Student: The target is a Streptomyces protein of the DUF6415 family, annotated for natural product biosynthesis, or possibly one domain of it.

Its sequence: MARADGTNSTLPVDVTLISETVSTALESREGTPDRATCETWYRWLAGHLALLAPIAVEQAPRWRDPQRTLLVEATAASVTRALADGLPADRHAAYVYVQELARECRGLLGLVLDQPRDGQ

The starting nanobody: QWQLVESGGGLVQAGGSLRLSCTASGFTFSNYGMGWYRQTAGNEREWVAFIILLGITDYADSVKGRFTISRDNAKNTVYLQMNSLKPEDTAVYYCAAVDLRDPTNRHWGQGTPVTVSS

Folding the sequences together gives this model.
Amino acid sequence: MARADGTNSTLPVDVTLISETVSTALESREGTPDRATCETWYRWLAGHLALLAPIAVEQAPRWRDPQRTLLVEATAASVTRALADGLPADRHAAYVYVQELARECRGLLGLVLDQPRDGQ
Amino acid sequence: QWQLVESGGGLVQAGGSLRLSCTASGFTFSNYGMGWYRQTAGNEREWVAFIILLGITDYADSVKGRFTISRDNAKNTVYLQMNSLKPEDTAVYYCAAVDLRDPTNRHWGQGTPVTVSS
């Protein structure tokens, strides 16, 4: 449960749900899913990214690691761009886009779950 | 009913500045990512800038360093500060809201025209 003041940015993360979404989108297939299916996955993945990005950005200074800060900033910009762009109309382009979002979502989840140690 | 109302467009000389505003109503503003897009006659709408929670932003390459997006959640308003304007910035500028809980749900404003003269 979140508390007021600076701890409000620490929200529960449903790791199982997010991991299942990523796995579904990245599952090996013989064909390209229809666009309606890709749109459903886009909704889930973009939503997950939009919730995770602020957490990662808030955690980044605590790492005191310039390389990690650059990675977090690049990922946050990519999330922002994904929300700005929306899902491509073409079915094949939509599927490629969703696969990229899933890879980004997996990476961002990993960044969020990896706890900084600078609270010593 | 949701509504997005842009303002601040107009005619300005190259090198000048304008500040666009977009005021939202009818939805919970803090749940939305906000963006600016622009369109010239006969062309597809082009993304310009976008801002999500905690002030996370990104910009099209053509405007980086010249344009700044910001939001004021208390006023349900998103802004685009446009500096060092060029004739190629001439367009109708549209405000957009993207529901962060359902990113396929997008709302668009009616647009505000910006003309940058040589």
């Amino acid at each position: 449960m979140a508390r007021a003041d600076g701890t409000n940015s620490t929200l529960p993360v449903d790791v199982t749900l997010i991991s299942e979404t990523v796995s579904t989108a990245l599952e090996s297939r013989e064909g390209t899913p229809d666009r309606a299916t890709c749109e459903t996955w886009y909704r889930w993945l973009a939503g997950h990214l939009a919730l995770l990005a602020p957490i990662a950005v808030e955690q980044a200074p605590r790492w005191r690691d310039p390389q990690r800060t650059l990675l977090v900033e690049a990922t946050a910009a990519s999330v922002t761009r994904a929300l700005a762009d929306g899902l491509p109309a073409d079915r094949h382009a939509a599927y490629v886009y969703v696969q990229e979002l899933a890879r980004e979502c997996r990476g961002l989840l990993g960044l969020v779950l990896d706890q900084p140690r600078d609270g010593q | 009913q949701w509504q997005l109302v842009e303002s601040g467009g107009g005619l300005v000389q190259a090198g000048g500045s304008l500040r666009l505003s977009c005021t939202a109503s009818g939805f919970t503003f803090s749940n939305y990512g906000m963006g600016w897009y622009r369109q010239t006659a006969g062309n597809e709408r082009e993304w310009v800038a976008f801002i999500i929670l905690l002030g996370i932003t990104d910009y099209a390459d053509s405007v980086k360093g010249r344009f700044t997006i910001s939001r004021d959640n208390a006023k349900n308003t998103v802004y685009l500060q446009m500096n060092s304007l060029k004739p190629e910035d001439t367009a109708v500028y549209y405000c957009a809201a993207v529901d962060l809980r359902d990113p396929t749900n997008r709302h668009w404003g009616q647009g505000t025209p910006v003309t940058v003269s040589s």

Where do they meet?

Tutor: On a mostly helical surface spanning roughly target E39 to V57 and A76 to G86, faced by the binder's CDR2, CDR3 and some framework residues. Numbering runs sequentially along each chain and follows no antibody scheme. All structures and binding effects here are computed, presumably sensible guesses rather than measurements.

Student: Would the binder bind better or worse after D102->W?

Tutor: Far worse, according to the prediction. D102 in CDR3 forms a salt bridge with target R43, and the mutant cannot be placed reliably. Losing the charge or adding a bulky ring could be responsible.

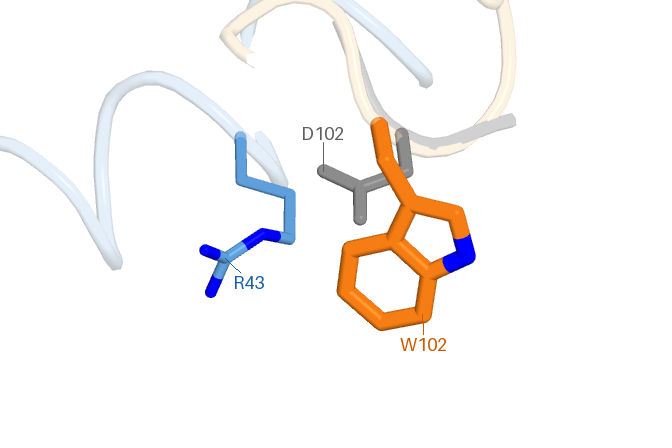
D102->W overlaid on the earlier design's pose near target R43, with the old side chain gray, the new one orange and the target blue. Dashes in these pictures mark polar contacts in a single prediction; some don't hold up in repeat predictions, and the text doesn't count them.

Student: Is L54->H an upgrade over the best design so far?

Tutor: No, it's predicted to be a sideways move. Leucine and histidine at this CDR2 position both rest against target P54, so that contact apparently tolerates a more polar partner. Leucine stays.

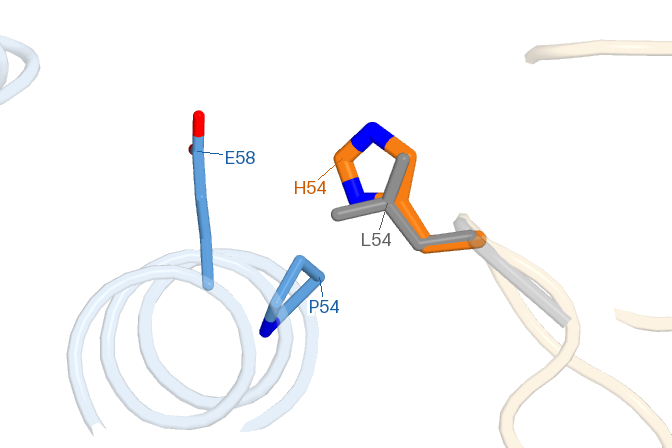
L54->H beside target P54 and E58.

Student: Tell me if T104->G compromises binding.

Tutor: Yes, predicted binding suffers. T104 in CDR3 lies against target E39 and Y42, whereas glycine only grazes E39 and R43. Removing the side chain may cost useful packing in this design.

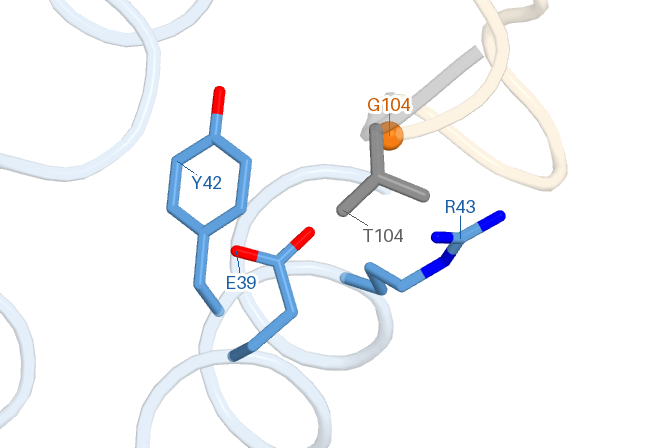
T104->G with target E39, Y42 and R43.

Student: Hypothetically, would L54->E with D102->Y make binding worse or better?

Tutor: Worse, as modelled. Binder E54 loses the contact with target P54, and tyrosine still touches target R43 but cannot form the salt bridge. Binder I52 gains target T80, while binder L100 loses target L83. Either replacement could be to blame.

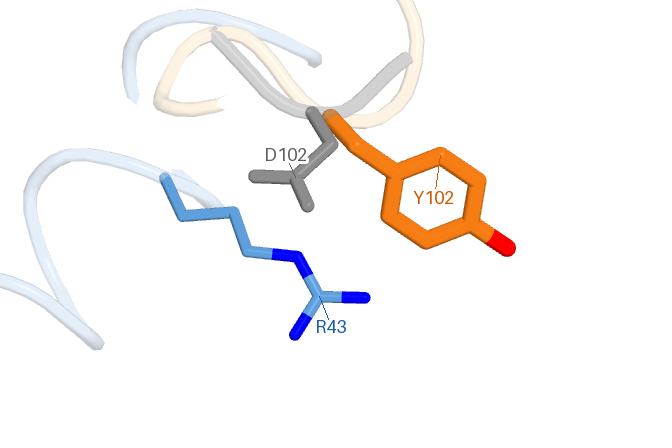
D102->Y next to target R43.

Student: For the F50->Y mutant, which way does binding move, if at all?

Tutor: Sharply downward, in the prediction. F50 in CDR2 sits against target T80, L83 and A84, and tyrosine leaves no trustworthy arrangement. Its extra hydroxyl may find neither room nor a hydrogen-bond partner on this largely nonpolar patch.

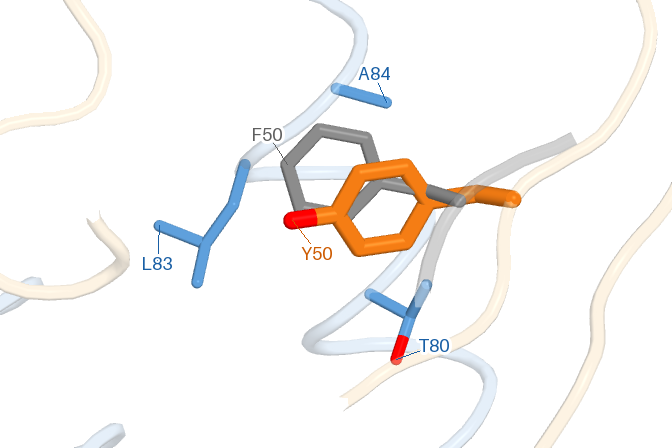
F50->Y with target T80, L83 and A84.

Student: Does D58->R with N105->K leave binding unchanged?

Tutor: No, computed binding falls steeply. D58 in CDR2 touches target A77 and T80, while N105 in CDR3 has no consistent partner. The mutant's placement is uncertain. Added positive charge might be unwelcome near the target's arginines, but neither replacement is tested alone.

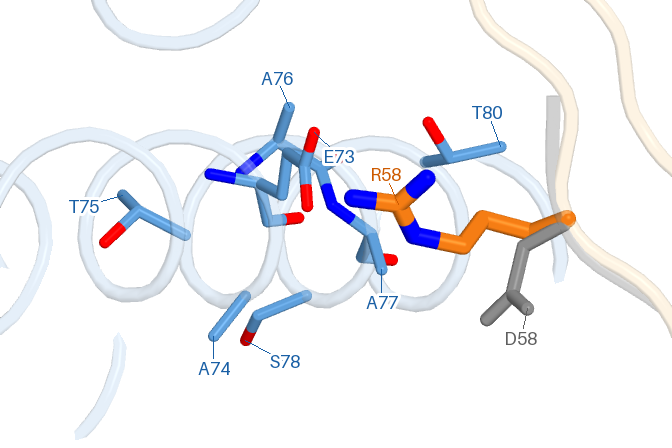
D58->R overlaid on the earlier design's pose, with target E73 through S78 and T80.

Student: Would binding be better or worse after T57->H?

Tutor: Better, the prediction says, and this becomes the best design so far. Both side chains at this CDR2 position merely brush target T80, so the contacts don't explain the gain.

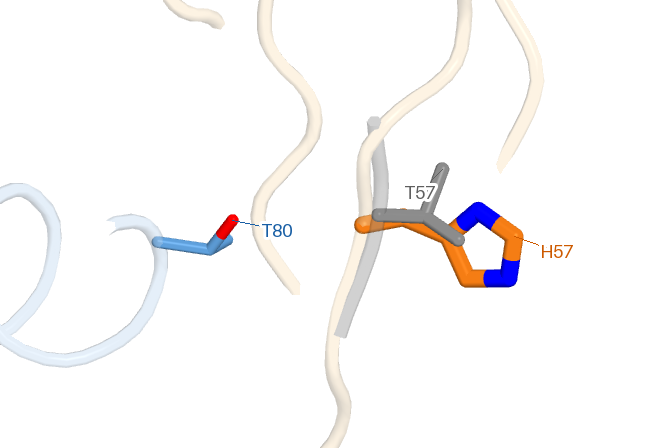
T57->H near target T80.

Student: With H57 carried forward, is P103->F an upgrade?

Tutor: No, it's a large predicted downgrade. P103 in CDR3 nestles among target Y42, R43, A46, G47 and L83, and the mutant has no dependable pose. Proline probably supplies both a compact fit and a constrained loop.

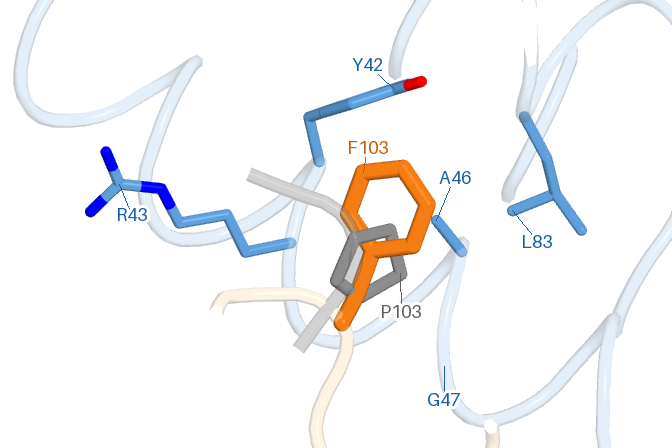
P103->F among target Y42, R43, A46, G47 and L83.

Student: Tell me whether I56->L compromises binding.

Tutor: Yes, binding is expected to weaken. Either side chain at this CDR2 position meets target A53, P54, V57 and A76, but binder L54 and L100 lose target P54 and L83, respectively. Moving the side chain's branch point may shift how the binder sits.

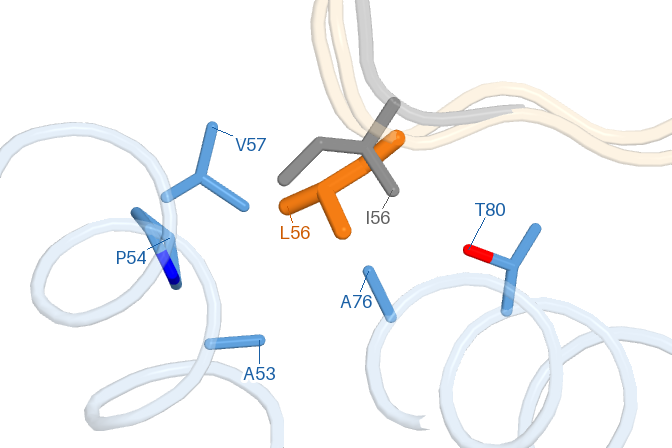
I56->L with target A53, P54, V57, A76 and T80.

Student: Would D58->V make this a worse binder or a better one?

Tutor: Better, by prediction, so V58 joins H57. In the best design so far, D58 touches target T80 and forms a salt bridge with R81. Valine instead lies against target A77, T80 and R81, and binder framework residue W47 gains a hydrogen bond to target D85. Compact nonpolar packing seems worth more here than the charge pair.

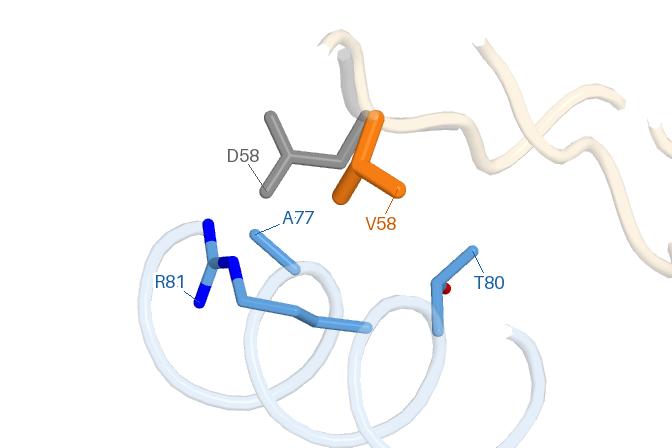
D58->V with target A77, T80 and R81.

Student: For V98->L, what is the direction of any change?

Tutor: Downward: modelled binding deteriorates greatly. V98 in CDR3 only skims target L83. Leucine makes fuller contact, but binder F50 and I52 lose theirs with that residue, and binder L54 loses target E58. The longer side chain may crowd out its neighbours.

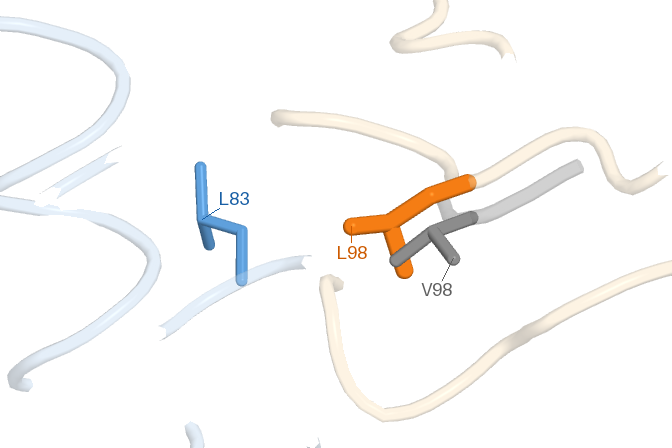
V98->L beside target L83.

Student: Does P103->I leave binding unchanged?

Tutor: No, predicted binding drops a long way. Proline's fit against target Y42, R43, A46 and L83 gives way to an uncertain placement. As with phenylalanine, being hydrophobic appears no substitute for proline's shape.

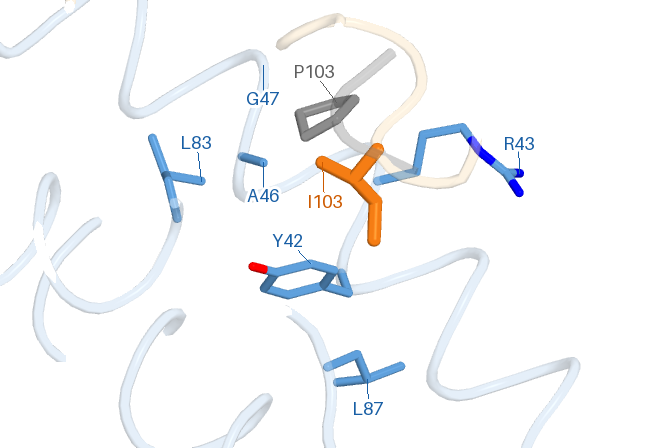
P103->I among target Y42, R43, A46, G47, L83 and L87.

Student: Would the binder do better or worse with F50->L and R106->V?

Tutor: Far worse, as computed, with no reliable pose. The pair removes the aromatic ring lying on target T80, L83 and A84, plus hydrogen bonds from R106 in CDR3 to target Y42 and the L83 backbone. Either loss could matter.

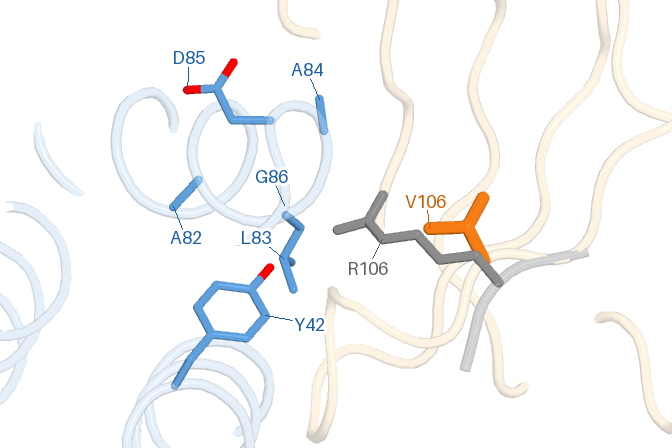
R106->V overlaid on the earlier design's pose, with target Y42 and A82 through G86.

Student: Now that V58 is present, is I56->L an upgrade?

Tutor: No, it's again a predicted downgrade. Isoleucine reaches target P54, V57 and A76, while leucine keeps only P54. Binder I52 and T104 gain contacts, but binder L54 and L100 lose some. Isoleucine's shape seems to suit both backgrounds better.

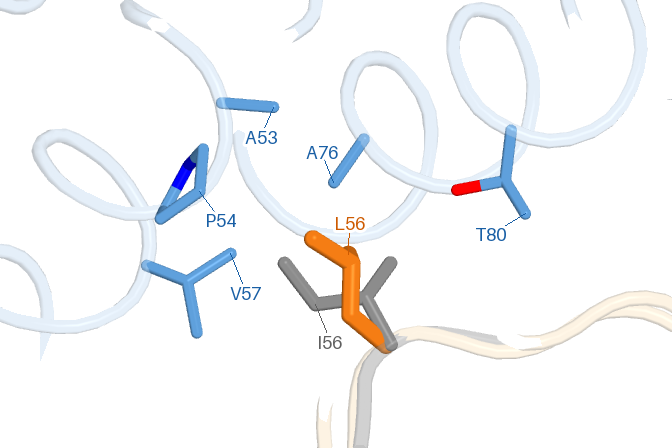
I56->L beside target A53, P54, V57, A76 and T80.

Student: Tell me if F50->V with D102->L compromises binding.

Tutor: Yes, severely in the prediction, and the mutant's position is unresolved. Valine probably cannot cover target T80, L83 and A84 as phenylalanine does, and leucine removes the negative charge beside target R43. Their effects can't be separated.

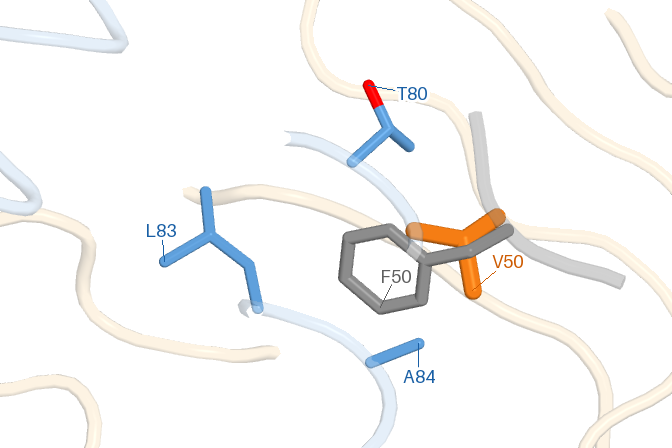
F50->V with target T80, L83 and A84.

Student: Hypothetically, would L53->N with T104->G make binding worse or better?

Tutor: Better, as predicted, and both are kept. Binder L53 in CDR2 rests on target P54, which asparagine scarcely reaches. Glycine trades threonine's packing on target E39 and Y42 for glancing contacts, and binder L54 loses target P54 and E58. However, binder D102 regains its salt bridge with target R43, and binder P103 picks up target G47. CDR3 may settle more favorably. Since T104->G alone hurts in the starting design, the gain could depend on N53 or on the replacements already kept.

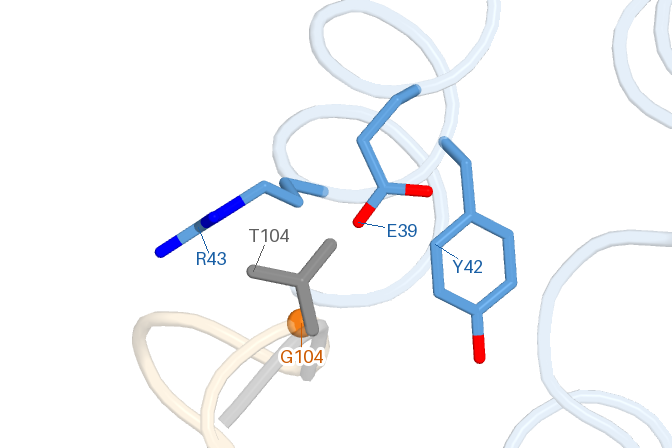
T104->G near target E39, Y42 and R43.

Student: Which design is best overall?

Tutor: The one carrying L53->N, T57->H, D58->V and T104->G, which is predicted to bind far better than the start, with a confidently modelled interface.

Its sequence: QWQLVESGGGLVQAGGSLRLSCTASGFTFSNYGMGWYRQTAGNEREWVAFIINLGIHVYADSVKGRFTISRDNAKNTVYLQMNSLKPEDTAVYYCAAVDLRDPGNRHWGQGTPVTVSS

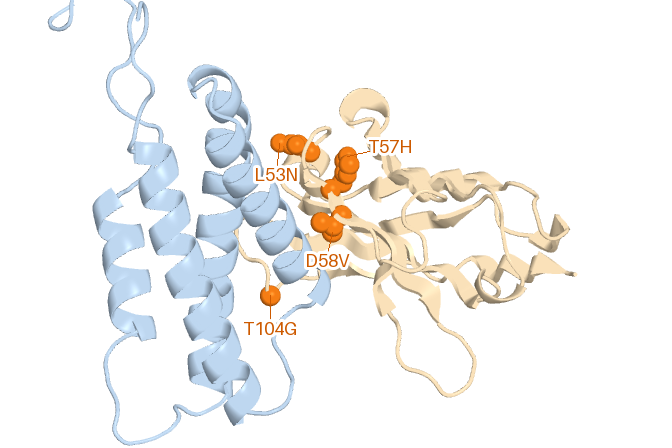
The whole final complex, with the target pale blue, the binder pale orange and side chains that differ from the start as orange spheres.

Student: So what does this target want from a binder?

Tutor: The predictions favor closely fitted nonpolar side chains: phenylalanine at binder position 50 against target T80, L83 and A84, isoleucine at 56 against target P54, V57 and A76, valine at 58 against target A77, T80 and R81, and proline at 103 between target Y42 and L83.

Polar contacts accompany that core. Binder D102 pairs with target R43, and binder R106 hydrogen-bonds to target Y42 and the L83 backbone. The binder's untested Y37 and W47 bond to the target's A84 backbone and D85, respectively. The predictions also favor binder H57, for unclear reasons, and N53 with G104 as a pair.

They argue against a hydroxyl on the ring at binder position 50, leucine at 56 or 98, bulky replacements at 102 or 103, and positive charges added together at 58 and 105. On this surface, exact shape seems to count for more than hydrophobicity alone.